The starting design is a 116-residue nanobody that sits against a DNA ligase from a Dependentiae bacterium, using all three CDR loops and part of its framework.

The target sequence, which may be one domain of the ligase: MNQKKSVIEPIFVVHKHNARTLHYDLRLEEAGVLKSWAIPKGPSTDPQDKRLAIQTPDHPFSYATFEGILKEGYGAGSVLLWDTGTFENLHSPQSLTSCIEKGRIAVLFHGQKMQGEYILIRTKLHHQNSWLFFKVNDEKAKIFYSITSAEPYSVISGKTTEELEKV

The starting nanobody: QVQLQESGGGLVQAGGSLRLSCAASGNISSFKVMGWYRQAPGKEREFVAGIGSGSTTYADSVKGRFTISRDNAKNTVYLQMNSLKPEDTAVYYCAAIGKSPAQFYWGQGTQVTVSS

Computed backbone of the complex, before any changes:
């Protein structure tokens, strides 16, 4: 049996969602769906920034390719595909599902924007679905930098939120 | 290099049907998510449909009329377009999230023209 196998790495996407309020949705592939968190302030490359992340219902995996305008319902507004890439579960062989159940996730992102190690840890400080999302202090950490301000564009269209909305 | 090639576009009367195909070539046997976008003259490129891991997502404007499907053995995604309307006239683009690192790949597009 081969010692080396090609493994299809799971993907992630980050949607920038300008709805009632602007937020970022982090979505991680697991078991054929997108495990999802809403992050009101968006991701940060600064390890001191512990960003609130609210776990939201799973999304269909096919939603990973979506960018556009949602015209009706809760969450109506623009959805910009802000980042995509693969990720590694650093607690492997423990499944991502098990990590979510235990409330501690460590991932290595290989995105076009998000790169390096990040942590999600469940917390009771805010409300039931609350997590903290933050950068690990590795070679990809960057202080005095706002990745959401510096990299506002879609990775598929190159548009900003404002440009997407000007139809 | 990964390449996506659309086919099946053409001219059709309103109410008619077309089936688009997108064949993926190169070393992309691990495409996880594929989909379709379209761009009408003078408009922005817009999402039409996506497929991955047994799930599908459709734009509201095409739900019930379009069906996305996939043949993994052929590395091909299809878009069955029924009950076509003049407003469906556009260049249709195949899209995919490719291998590691994942990134978006675009096809060159195929023209669909729906006459009234």
């Amino acid at each position: 049996m081969n010692q080396k196998k090609s493994v299809i790495e799971p993907i992630f996407v980050v949607h920038k969602h300008n709805a009632r309020t602007l937020h970022y949705d982090l979505r991680l592939e697991e078991a054929g769906v997108l495990k999802s968190w809403a992050i009101p302030k968006g991701p940060s490359t600064d390890p001191q920034d512990k960003r609130l992340a609210i776990q939201t219902p799973d999304h269909p995996f096919s939603y990973a390719t979506f960018e556009g305008i949602l015209k009706e319902g809760y969450g109506a507004g623009s959805v910009l595909l802000w980042d995509t890439g693969t990720f590694e579960n650093l607690h492997s062989p423990q499944s991502l599902t098990s990590c979510i159940e235990k409330g501690r996730i460590a991932v290595l992102f290989h995105g076009q924007k998000m790169q390096g190690e990040y942590i999600l840890i469940r917390t009771k400080l805010h409300h039931q679905n609350s997590w903290l999302f933050f950068k690990v202090n590795d070679e990809k950490a960057k202080i005095f930098y706002s990745i959401t301000s510096a990299e506002p564009y879609s990775v598929i269209s190159g548009k900003t939120t404002e440009e997407l909305e000007k139809v | 290099q990964v390449q996506l090639q659309e086919s099946g576009g053409g001219l059709v009367q309103a109410g008619g049907s077309l089936r688009l195909s997108c064949a993926a070539s190169g070393n992309i046997s691990s495409f996880k998510v594929m989909g379709w976008y379209r761009q009408a003259p003078g408009k922005e490129r817009e999402f039409v449909a996506g497929i991955g891991s047994g799930s599908t997502t459709y734009a509201d404007s095409v739900k019930g009329r379009f069906t996305i499907s996939r043949d993994n053995a052929k590395n091909t995604v299809y878009l069955q377009m029924n009950s076509l309307k003049p407003e469906d006239t556009a260049v249709y683009y195949c899209a995919a999230i490719g291998k590691s690192p994942a990134q978006f790949y675009w096809g060159q597009g195929t023209q669909v023209t729906v006459s009234s």

Residues are numbered sequentially along each chain, not by an antibody scheme. All structures and binding effects described here are predictions from a model, not experimental results.

The interface centers on a short target helix, Phe61 to Thr65. The binder's CDR2 residues Ser55, Thr56 and Thr57 hydrogen-bond to target Ser62, while binder Val33 and Ile97 rest against target Ala64 and Thr65. Binder Lys32 forms a salt bridge with target Glu29. From the framework, Tyr37 and Trp106 meet target Ile156, and Glu44 pairs with target Lys159. Each candidate is made from, and compared with, the best design so far, called the template.

What does G54R do in CDR2? The candidate ranks lower, and the starting design remains the template. Neither glycine nor arginine holds a steady contact with the target, but neighboring binder Ser53 loses its contacts with target Gly32 and Phe61. Glycine allows backbone shapes that other residues disfavor, so replacing it may shift the loop.

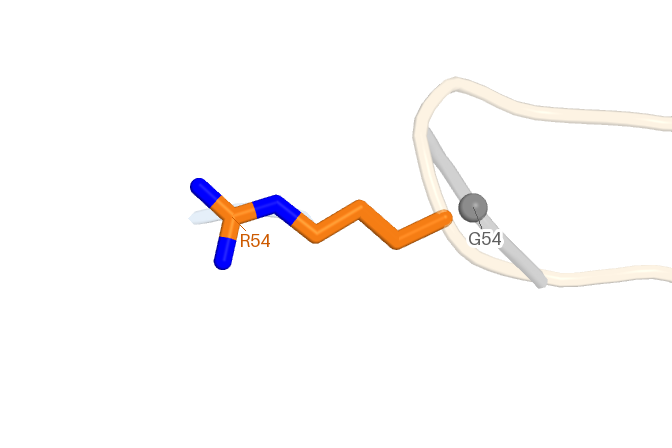
G54R has no target residue near enough to draw; close-ups show the old side chain in gray, the new one in orange and target residues in blue. The close-ups each come from a single predicted structure, whose polar contacts are dashed; the text goes by what most predictions agree on, which may be fewer bonds.

How does M34A/G52S/I97L fare? It scores far below the template and is dropped. Beforehand, binder Met34 has no steady target partner, Gly52 grazes target Phe61 and Ser62, and binder Ile97 lies against target Ile11, Ala64 and Thr65. The model cannot place the candidate reliably, so there are no new contacts to compare, and no single mutation can be blamed.

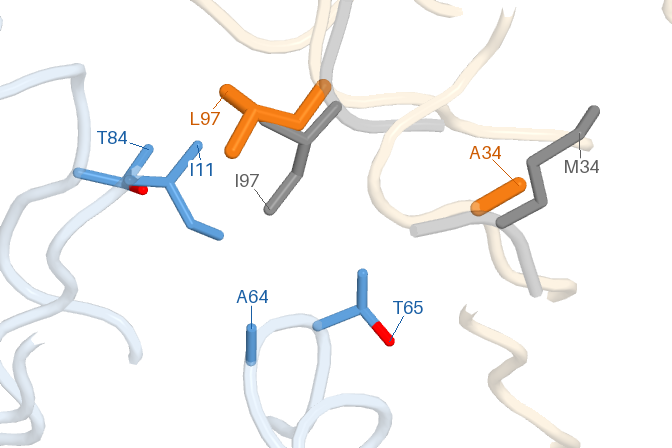
I97L and M34A, with target Ile11, Ala64, Thr65 and Thr84.

What follows from G52S/S55D/T57I, all in CDR2? The combination is computed to be favorable and becomes the template. Binder Ser52 now rests on target Phe61, which glycine only brushed. Binder Asp55 keeps the old serine's contact with target Pro60 and its hydrogen bonds to Phe61 and Ser62. Binder Ile57 gives up hydrogen bonding to target Ser62 but spreads across Pro60, Ser62 and Tyr63. Fuller coverage of this partly nonpolar patch may outweigh some packing lost elsewhere, though the mutations' shares cannot be separated.

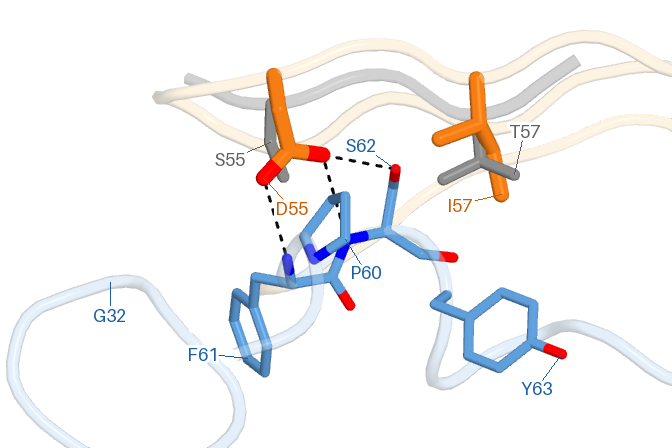
S55D and T57I, with target Gly32 and Pro60 through Tyr63.

What happens with I97L alone, in CDR3? It is inferior by the score, so the template keeps isoleucine. Binder Leu97 still touches target Ile11 but no longer reaches Ala64 or Thr65. The two side chains are equal in size but branch differently, and the lost contact with the helix plausibly accounts for the drop.

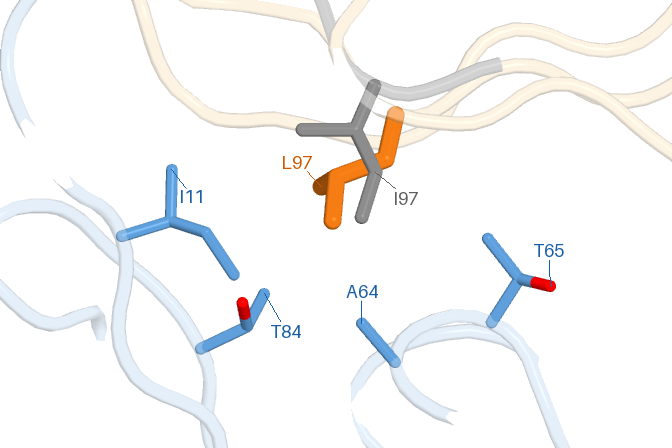
I97L, with target Ile11, Ala64, Thr65 and Thr84.

How does CDR2 respond to D55Y? The mutation is predicted to be very harmful and is not kept. Binder Asp55 hydrogen-bonds to the backbone of target Phe61 and Ser62 at the start of the helix, where exposed amide groups typically welcome a short acceptor such as aspartate or serine. Tyrosine is probably too bulky for that role, and the candidate has no dependable modelled position.

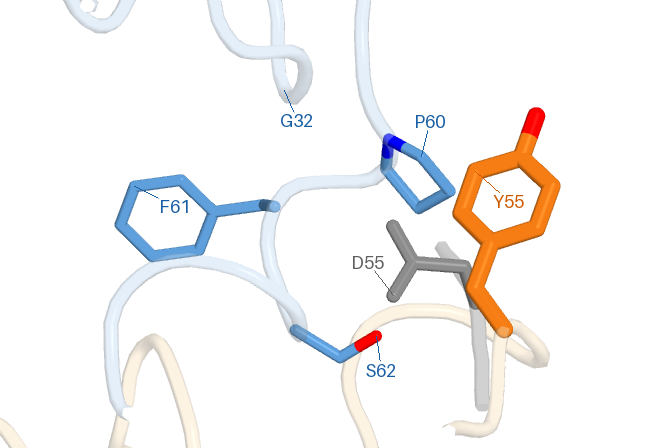
D55Y, with target Gly32, Pro60, Phe61 and Ser62.

Where does S52I/I97T/S100H rank? It ranks far lower, leaving the template unchanged. In the template, binder Ser52 meets target Phe61, binder Ile97 covers target Ile11 and the helix, and binder Ser100 only skims target Val7. The new arrangement is uncertain. Crowding at binder position 52 or a less hydrophobic residue at 97 could each contribute.

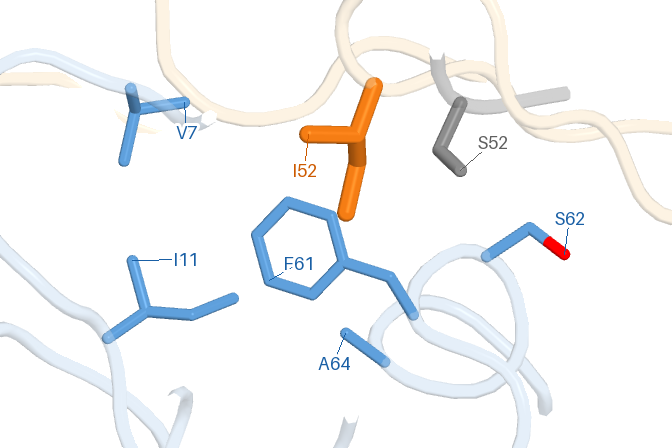
S52I, with target Val7, Ile11, Phe61, Ser62 and Ala64.

What is the effect of I57S/S100N? The pair is computed to be strongly unfavorable and is discarded. No reliable complex emerges, but a small serine is unlikely to cover target Pro60, Ser62 and Tyr63 as binder Ile57 does. Binder Ser100 has little contact to lose, which makes position 57 the likelier cause without proving it.

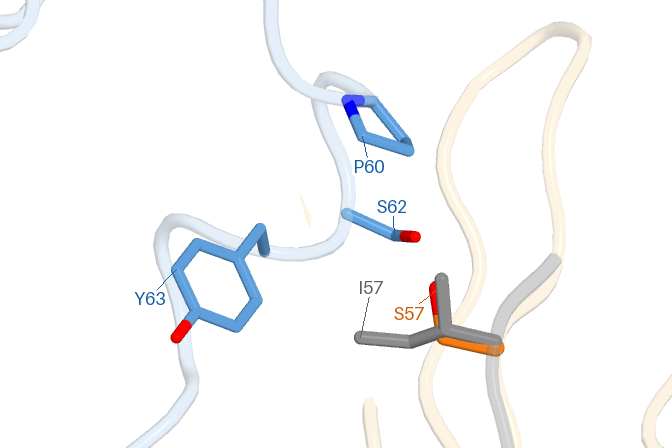
I57S overlaid on the template's pose, with target Pro60, Ser62 and Tyr63.

How does D55S/I57T/K99R, which restores two starting residues, compare? It scores below the template and is set aside. Binder Ser55 makes the same contacts as aspartate, and Arg99 leans on target Ile8 just as lysine does. Binder Thr57 hydrogen-bonds to target Ser62 and Tyr63 but loses Pro60. That nonpolar contact or the aspartate's charge may matter, yet the candidate also gains contacts elsewhere, so contacts alone do not explain the result.

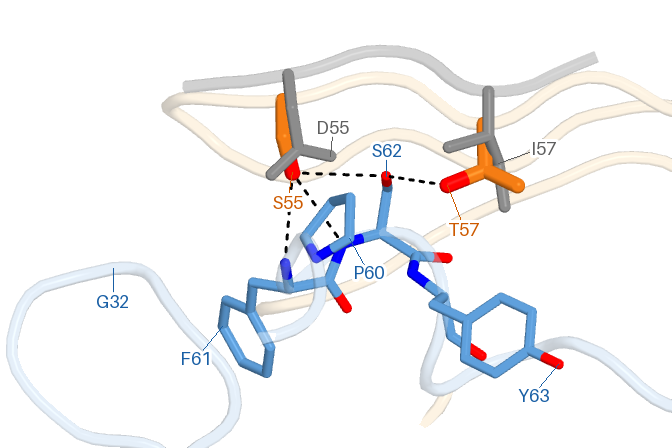
D55S and I57T, with target Gly32 and Pro60 through Tyr63.

What comes of K32A/V33L/F104T? It is far inferior by the score, and the template stands. Alanine cannot reproduce the salt bridge from binder Lys32 to target Glu29. Leucine adds bulk where binder Val33 meets the target helix, and threonine removes the ring that binder Phe104 lays against target Thr65 and Ile156. Any of these could be costly, and the model offers no trustworthy placement to distinguish them.

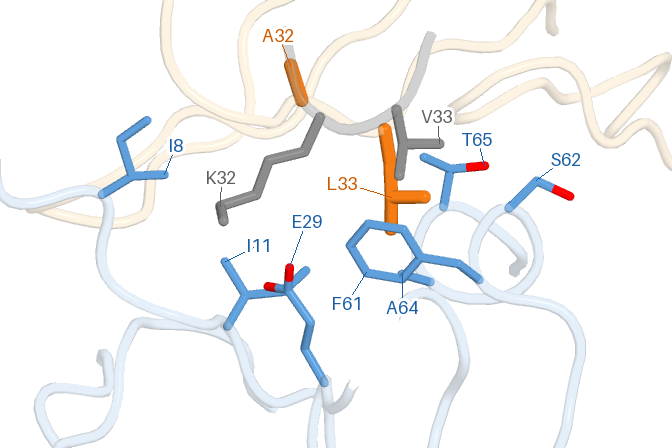
V33L and K32A overlaid on the template's pose, with target residues including Ile11, Glu29, Phe61 and Thr65.

What does M34A do by itself in CDR1? It is predicted to be helpful and is carried into the template. Binder Met34 has no steady target contact, and Ala34 only grazes target Thr65, so direct contacts do not explain the gain. This position usually points into a nanobody's core, and a smaller residue may let the nearby loops settle differently.

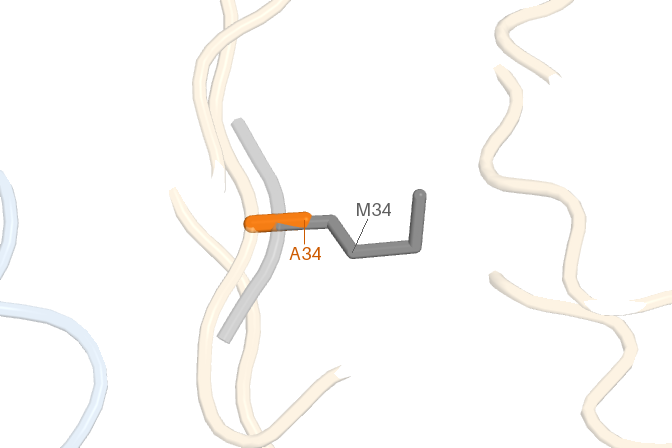
M34A, with no target residue near enough to draw.

How does S52H/D55E/I97L perform? It ranks far lower and is not adopted. In the template, binder Ser52 and Asp55 sit directly against target Phe61 and Ser62, while binder Ile97 reaches target Ile11, Ala64 and Thr65. The candidate's placement is unresolved. Histidine may crowd the helix and glutamate may overshoot aspartate's hydrogen bonds, but neither effect is separated from that of leucine.

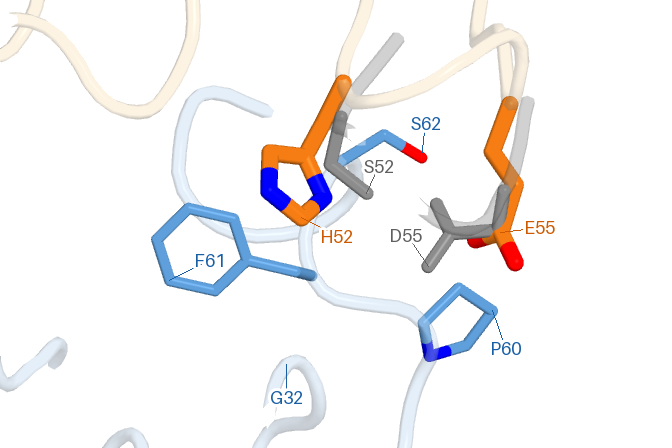
D55E and S52H, with target Gly32, Pro60, Phe61 and Ser62.

What about I97L/A102V in CDR3? This candidate is superior by the score and becomes the template. Binder Ala102 only brushes target Glu9, Ile11 and Thr86, whereas the larger valine settles onto target Gly85 and Thr86. Binder Leu97 again keeps only target Ile11. Among other shifts, binder Lys32 gains a hydrogen bond to the backbone of target Ile8, and binder Ile57 leaves target Pro60. Since I97L alone was unfavorable on an earlier template, valine may supply the gain, but it is not tested separately.

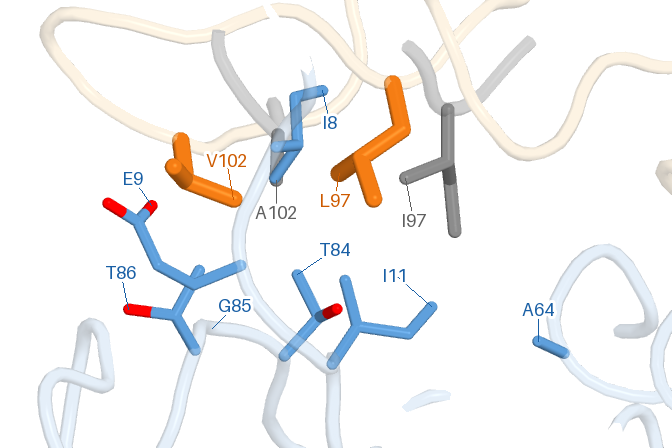
I97L and A102V, with target residues including Ile11, Ala64, Gly85 and Thr86.

What results from S29T/S30R/S52D? The set is computed to be highly unfavorable and is rejected. Binder Ser29 and Ser30 only skim the target's N-terminal loop, while binder Ser52 lies against target Phe61 and Ser62. The candidate cannot be positioned with confidence. A charge pressed against that aromatic ring is one possible cause, and a bulky arginine near target Ile8 is another.

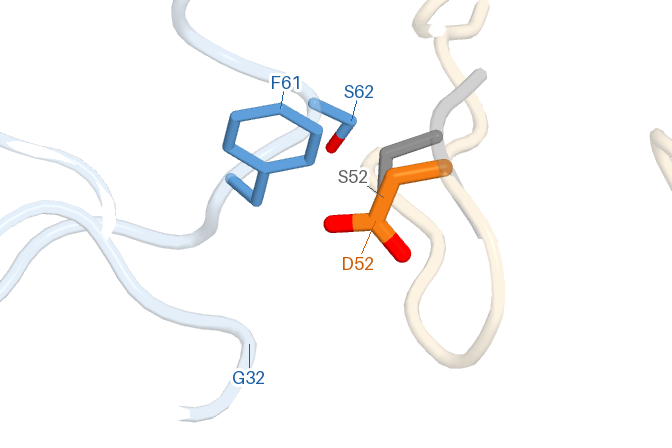
S52D, with target Gly32, Phe61 and Ser62.

Where does G35S/S53E land? It is predicted to be harmless, ranking about level with the template, which stays in place. Binder Ser35 touches target Thr65 as lightly as glycine does, and binder Glu53 loses serine's faint contact with target Phe61. Nearby gains and losses, such as binder Lys32 moving from target Ile8 to Ile11, may roughly cancel.

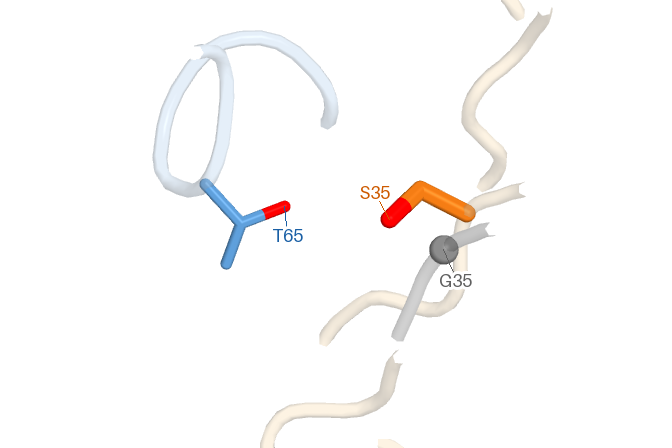
G35S, with target Thr65.

What does L97D do in CDR3? It scores far below the template and is not retained. Binder Leu97 makes a hydrophobic contact with target Ile11, and with aspartate the model finds no convincing fit. The likely reason is that a carboxylate is costly to remove from water and gains little from a nonpolar neighbor.

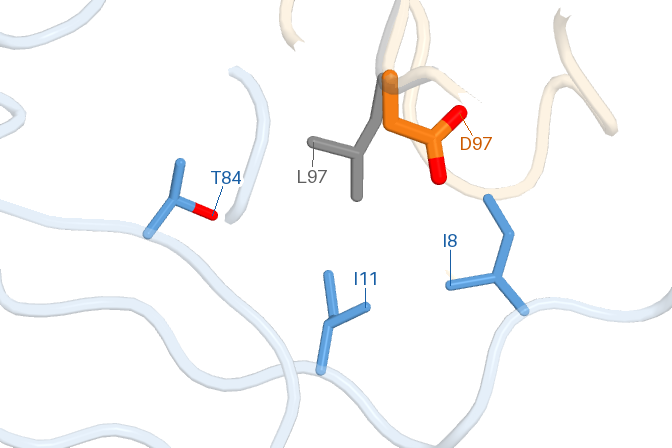
L97D overlaid on the template's pose, with target Ile8, Ile11 and Thr84.

The best design overall carries M34A/G52S/S55D/T57I/I97L/A102V. It ranks far higher than the starting nanobody, and its interface is predicted with confidence. It includes M34A/G52S/I97L, a set that scores far below the starting design when introduced on its own, so the value of a mutation can depend on what accompanies it.

Its sequence: QVQLQESGGGLVQAGGSLRLSCAASGNISSFKVAGWYRQAPGKEREFVAGISSGDTIYADSVKGRFTISRDNAKNTVYLQMNSLKPEDTAVYYCAALGKSPVQFYWGQGTQVTVSS

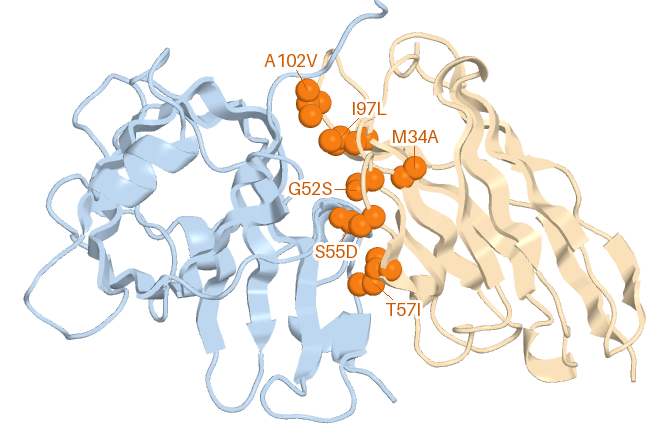
The whole final complex, with the target in pale blue, the binder in pale orange and side chains that differ from the start as orange spheres.

For this target, the predictions favor a CDR2 fitted closely to target Pro60 through Tyr63. That means a small serine at binder position 52, a short hydrogen-bond acceptor such as aspartate at 55, and a nonpolar isoleucine at 57, with glycine retained at 54. In CDR3 they favor hydrophobic side chains, with binder position 97 facing target Ile11 and, in combination with Leu97, a valine at 102 facing target Gly85 and Thr86. Alanine is preferred to methionine at binder position 34, probably for indirect reasons.

The best design also keeps binder Lys32 paired with target Glu29 and binder Val33 against the helix. Its aromatic Tyr37, Phe47, Phe104 and Trp106 cover the target around Thr65 and Ile156, and its Glu44 pairs with target Lys159, though none of these is tested alone. The predictions argue most directly against arginine at binder position 54, a bulky ring at 55 and a negative charge at 97. On the weaker evidence of combined mutations, they also discourage larger or charged residues at 52 and small polar ones at 57.